# Shaping a minibinder against a nucleotidyl transferase domain

The target is a polymerase nucleotidyl transferase domain-containing protein from Gammaproteobacteria. Its site spans helices, loops and a strand, mixing nonpolar side chains with serines, threonines and aspartates.

Target sequence: MNETNDSNISISPREHAIVRDILKKYIAQYDVWAFGSRVKGPHKPYSDLDLVVMSNQPLEIGVYSDLVDAFTESDLPWKVDIVDWSTTSATFRDIILQRRCLIQKGNEPISKVDLK

Starting binder, a helical design of 77 residues: PSLEEYKAEIDRLADEMIEAFNAAKDAAGAREAVVNFHNLVIEKYRKRGNPYGYELYRYGQAIAYNAMKKVKKMEAQ

Here is the predicted structure of the unmutated complex.
Amino acid sequence: MNETNDSNISISPREHAIVRDILKKYIAQYDVWAFGSRVKGPHKPYSDLDLVVMSNQPLEIGVYSDLVDAFTESDLPWKVDIVDWSTTSATFRDIILQRRCLIQKGNEPISKVDLK
Amino acid sequence: PSLEEYKAEIDRLADEMIEAFNAAKDAAGAREAVVNFHNLVIEKYRKRGNPYGYELYRYGQAIAYNAMKKVKKMEAQ
């Protein structure tokens, strides 16, 4: 449970709570990693928060739209850019994997072990 | 084809989406038009090893996102 990577995202505890609550509401099933300037640094005060959703298929457009709108309507002082892992190029994946911080651990699928 | 030529192809698909959107009887039909457009862009440009695949996907996603805002207004009424 204790993941040290969360301490490496350049956002306040209040901002972190807002992001976490929105991600849980709309896409709880996915691992989500932060990357980009707020993890790697340096960043400007209003730099976007870059998030990658560890999806196997592109996010359904209604889900993507709801998620983006929730961030837009929130009290966050900067934009959140949402990227689908499944749609990224190999080059972009290399950049993300180089420096990233887990912000949400997705819900695990039910297995036979879980049901016994 | 150039990036601009591929974007022109997506614009034509968006025109077809708009036509289907405007013909829809209700918000559900309008939503389906947007979802079909989004899926078609994925099929044509993400799955085919296109050198501009990600850029074209994001271009189409932005169009679909804006159309989805109109769907949500219809659903709120």

All structures here are computed, so every effect on binding is a prediction rather than a measurement. Each step mutates the current lead, the best binder up to that point, and is compared with it.

## Helix 2 beside target Pro58

What does Ile42→Tyr do in the binder's second helix?

It ranks far higher and becomes the current lead. Isoleucine touches only target Pro58, whereas tyrosine also reaches target Thr87. A broad aromatic ring probably covers this surface more fully.

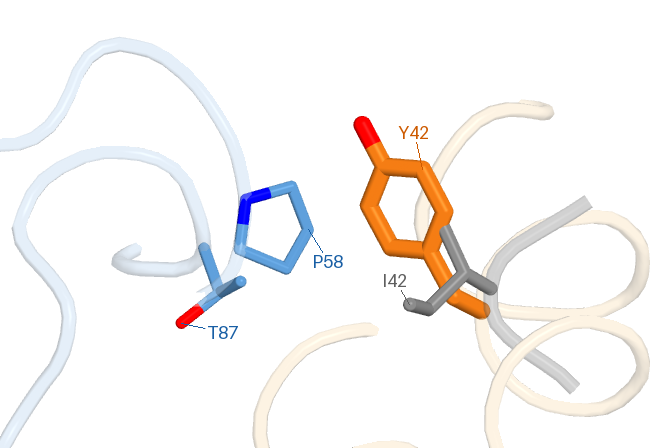
Ile42→Tyr beside target Pro58 and Thr87, with the old side chain gray, the new one orange and target residues blue. Dashes in these pictures mark polar contacts in a single prediction; the description keeps to bonds found in a majority of the models.

How does Tyr42→Met compare?

This mutation is predicted to weaken binding greatly, so Tyr42 stays. Methionine keeps target Pro58 but misses Thr87, and binder Arg46 loses its hold on target Thr87 and Thr88. A flexible chain seems a poor substitute for the ring.

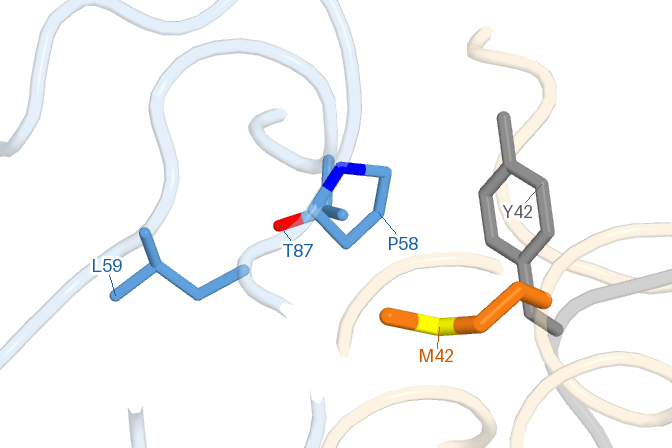
Tyr42→Met with target Pro58, Leu59 and Thr87.

What happens with His38→Trp/Tyr42→Glu?

The pair ranks far lower and is dropped. In the lead, His38 rests on target Ile61 and Tyr42 on target Pro58 and Thr87, but the mutant cannot be placed reliably on the target. Added bulk, new charge or the missing tyrosine could each be responsible.

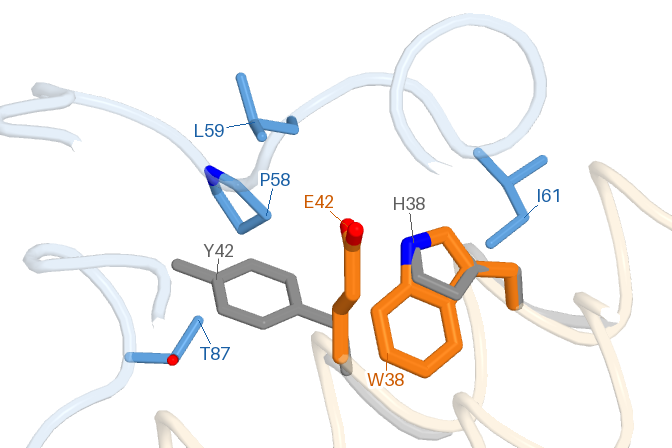
His38→Trp/Tyr42→Glu with target Pro58, Leu59, Ile61 and Thr87.

## Helix 3 and the target strand

What follows from Tyr57→Phe/Asn66→Glu in the third helix?

The design ranks higher, and both mutations carry forward. Phenylalanine still lies against target Pro58 and Thr87, giving up tyrosine's hydrogen bond to target Asp84, while binder Gln61 gains one to target Tyr64. Binder position 66 has no lasting target contact before or after. The hydroxyl appears dispensable, but neither mutation can be credited alone.

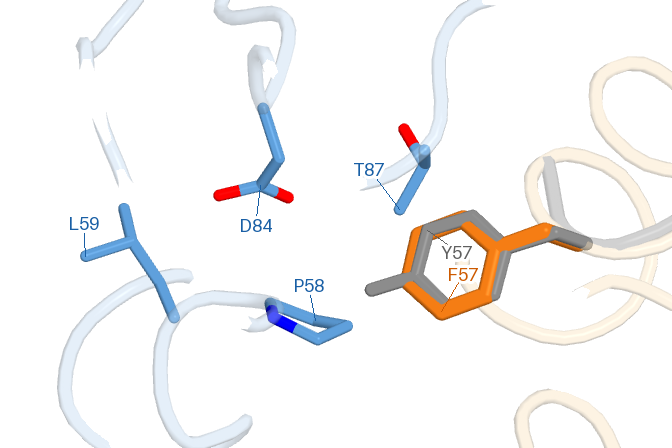
Tyr57→Phe with target Pro58, Leu59, Asp84 and Thr87.

What does reversing the neighboring charge with Arg58→Glu do?

It is predicted to weaken binding and is set aside. Arginine forms a salt bridge with target Asp81, whereas glutamate, itself negative, finds no stable partner. Binder Tyr54 also loses target Val83 and Phe92, and binder Gln61 loses its hydrogen bond.

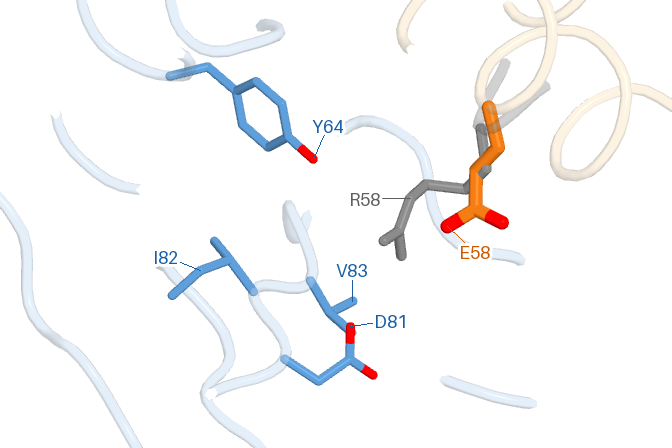
Arg58→Glu with target Tyr64, Asp81, Ile82 and Val83.

How does the uncharged Arg58→Val fare?

It ranks lower, leaving Arg58 in place. Valine makes no consistent target contact, and binder Tyr54 slips off target Val83. Since neutral and acidic replacements both fall short, the missing salt bridge is a likelier explanation than repulsion alone.

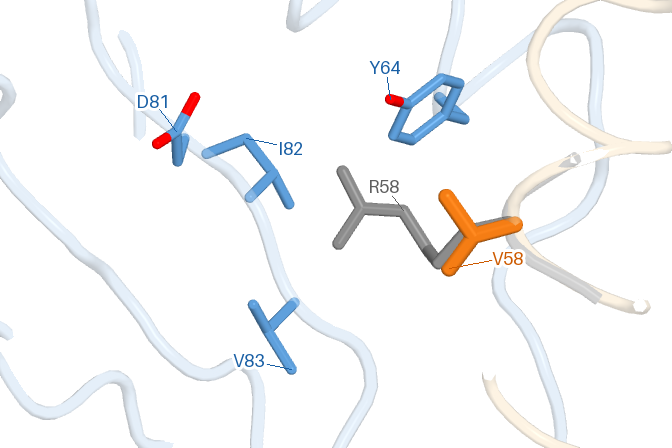
Arg58→Val with target Tyr64, Asp81, Ile82 and Val83.

## Around target Thr87 and Tyr64

What is the effect of Arg46→Val in helix 2?

This step is predicted to strengthen binding and gives the new lead. Arginine hydrogen-bonds to the backbone of target Thr87 and Thr88 but sits near the positive target Arg93. Valine simply nestles against target Thr87. Relief from charge repulsion may outweigh the lost bonds.

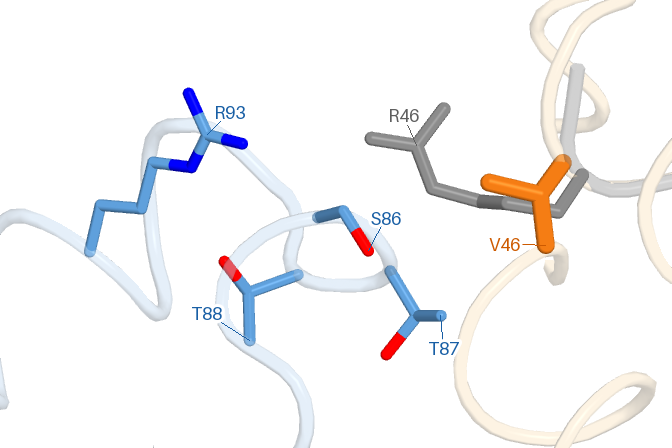
Arg46→Val with target Ser86, Thr87, Thr88 and Arg93.

Where does Gln61→Met, in helix 3, rank?

It ranks lower, and Gln61 is retained. Both side chains touch target Tyr64, but only glutamine's amide hydrogen-bonds to it, suggesting that the polar link adds something beyond packing.

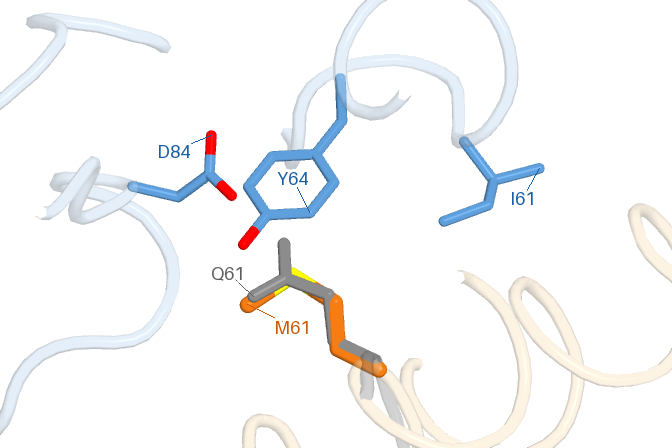
Gln61→Met with target Ile61, Tyr64 and Asp84.

What comes of introducing a ring with Val46→Tyr?

Binding is predicted to weaken, so Val46 stays. Tyrosine preserves the contact with target Thr87, adds target Ser86, and hydrogen-bonds to the backbone of target Ser86 and Thr88. These richer contacts do not explain the result; a compact side chain may simply fit more easily.

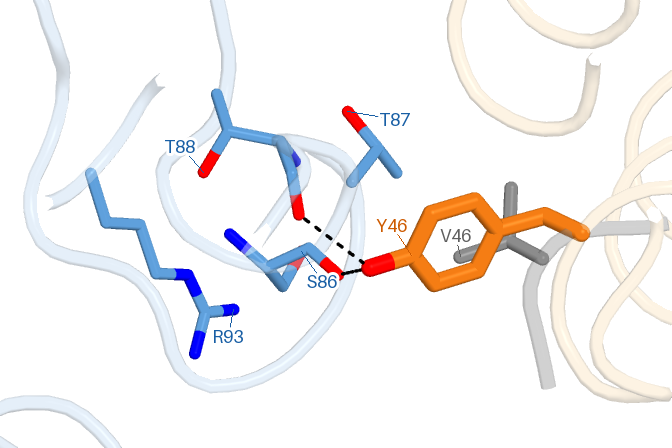
Val46→Tyr with target Ser86, Thr87, Thr88 and Arg93.

What happens when Gln61→Asn shortens the amide side chain?

The variant ranks lower and is not kept. Asparagine touches target Tyr64 without hydrogen-bonding to it, and binder Tyr65 loses contact with that same ring. Together with the methionine result, this suggests that both polarity and reach matter.

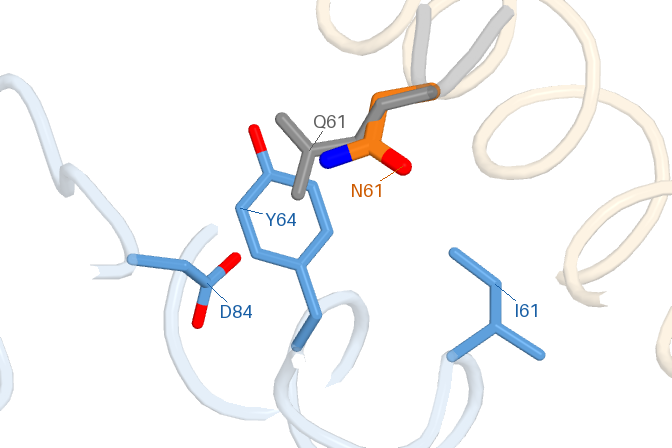
Gln61→Asn with target Ile61, Tyr64 and Asp84.

How does helix 3 respond to Phe57→Leu?

Predicted binding weakens sharply, and the lead keeps Phe57. Leucine still meets target Pro58 and Thr87, but binder Tyr54 loses target Thr87 and Thr88, and binder Gln61 loses its hydrogen bond. The flat ring may help seat neighboring side chains against the target.

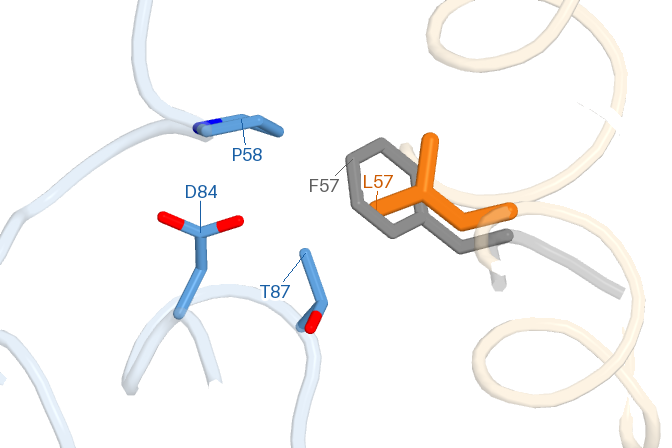
Phe57→Leu with target Pro58, Asp84 and Thr87.

## Outside the contact surface

What does Asp15→Lys do in helix 1?

It ranks about the same, and the lead is unchanged. Neither side chain holds a contact with the target, which probably explains why reversing the charge matters so little.

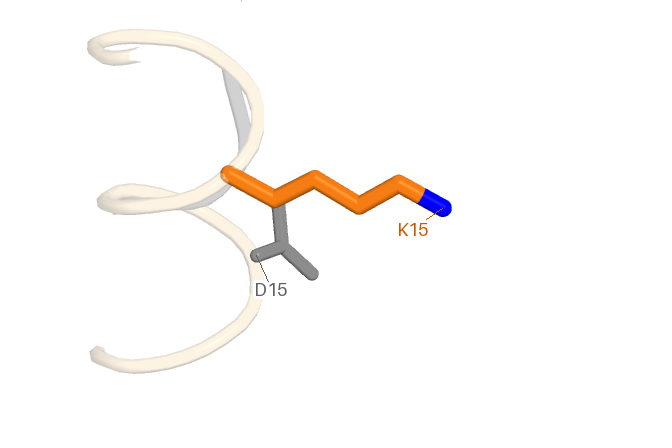
Asp15→Lys, with no target residue near enough to draw.

What about Arg48→Lys, in a binder loop?

Predicted binding is essentially unchanged, and Arg48 remains. The mutation preserves the positive charge, and neither residue engages the target steadily.

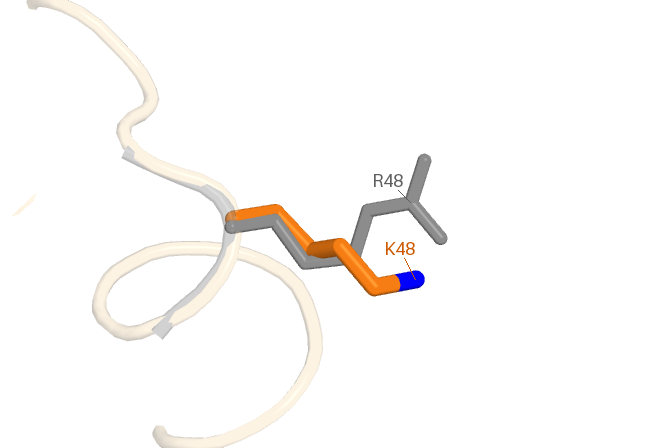
Arg48→Lys, with no target residue close enough to show.

## Across the nonpolar contacts

What results from Val46→Met/Tyr54→Arg, spanning helices 2 and 3?

The combination ranks far lower and is discarded. Methionine touches target Thr87 as valine does. Tyr54 spreads over target Val83, Thr87, Thr88 and Phe92, of which arginine retains only Phe92. That lost coverage is a plausible cause, although the step does not separate the mutations.

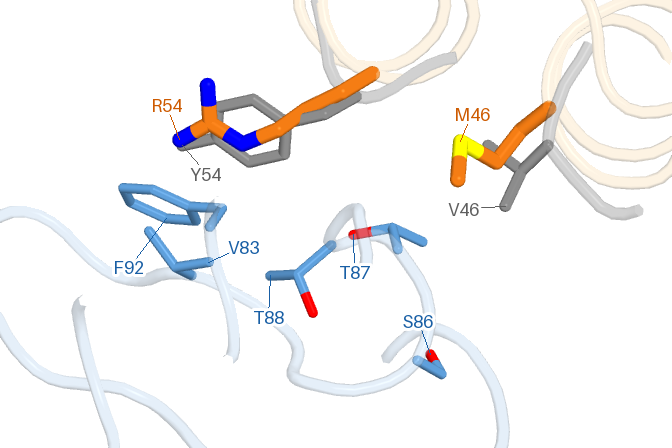
Val46→Met/Tyr54→Arg with target Val83, Ser86, Thr87, Thr88 and Phe92.

How does His38→Met fare in helix 2?

It ranks roughly level with the lead, which keeps His38. Either residue leans on target Ile61. Binder Tyr42 loses contact with target Thr87 at no clear cost, so that contact alone may not explain tyrosine's advantage.

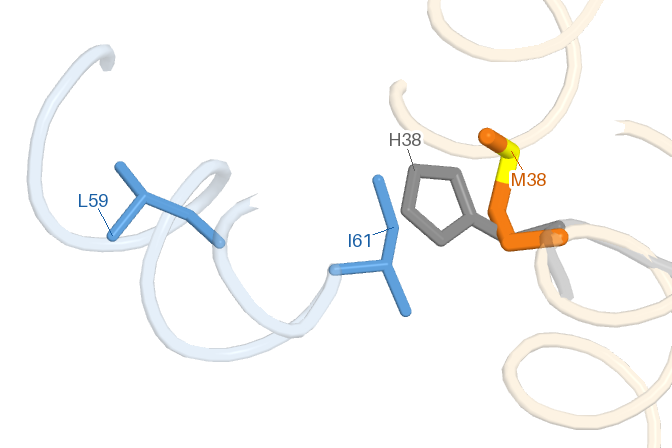
His38→Met with target Leu59 and Ile61.

What does placing a charge in helix 3 with Phe57→Arg do?

It is predicted to weaken binding greatly, so Phe57 stays. Arginine keeps target Thr87 but loses Pro58. Binder Tyr54 parts from target Thr87, while target Tyr64 loses its hydrogen bond with binder Gln61 and its contact with binder Tyr65. As with leucine, removing the ring seems to unsettle the surrounding interface.

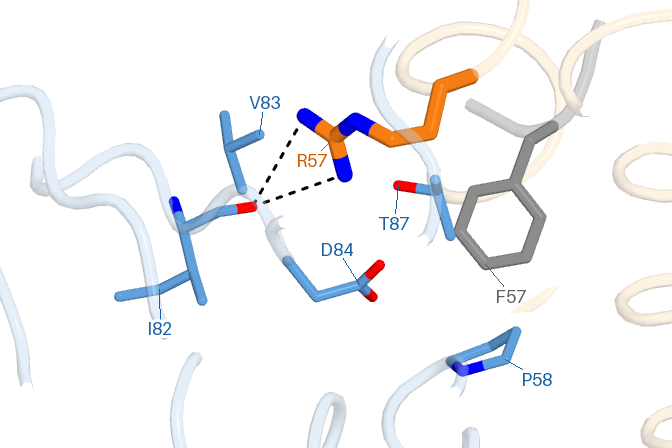
Phe57→Arg with target Pro58, Ile82, Val83, Asp84 and Thr87.

## The whole interface

The best design of the series carries Ile42→Tyr/Arg46→Val/Tyr57→Phe/Asn66→Glu. It ranks far higher than the start, and its interface is predicted with confidence.

Final sequence: PSLEEYKAEIDRLADEMIEAFNAAKDAAGAREAVVNFHNLVYEKYVKRGNPYGYELFRYGQAIAYEAMKKVKKMEAQ

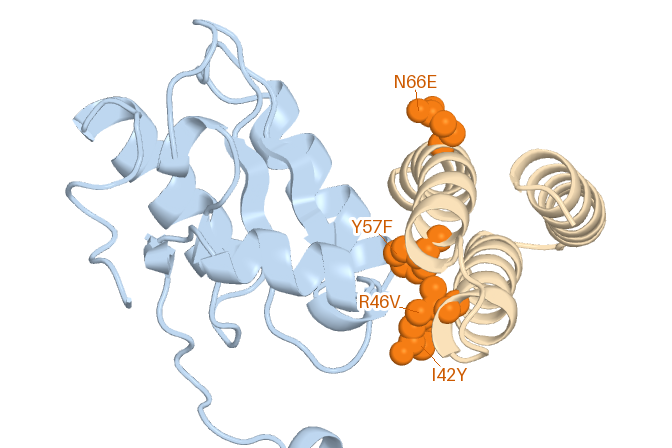
The final complex, with the target pale blue, the binder pale orange and side chains that differ from the start as orange spheres.

What does this target want from a binder?

The predictions favor aromatic rings over target Pro58 and Thr87, supplied by binder Tyr42 and Phe57. Binder Tyr54 extends that coverage to target Val83, Thr88 and Phe92, though it is mutated only as part of a pair. They also favor a compact, nonpolar valine at binder position 46, a positive Arg58 facing target Asp81, and the long amide of Gln61 reaching target Tyr64.

Binder Ala64, Tyr65, Met68 and Lys72 complete the modeled interface along the target helix from Ile61 to Asp69, but their preferences are untested. Binder position 38 accepts histidine or methionine.

In the binder, the predictions argue against replacing the rings at 42 and 57 with nonaromatic chains, removing the positive charge at 58, shortening or removing the amide at 61, and putting arginine or tyrosine at 46, even when they offer extra hydrogen bonds.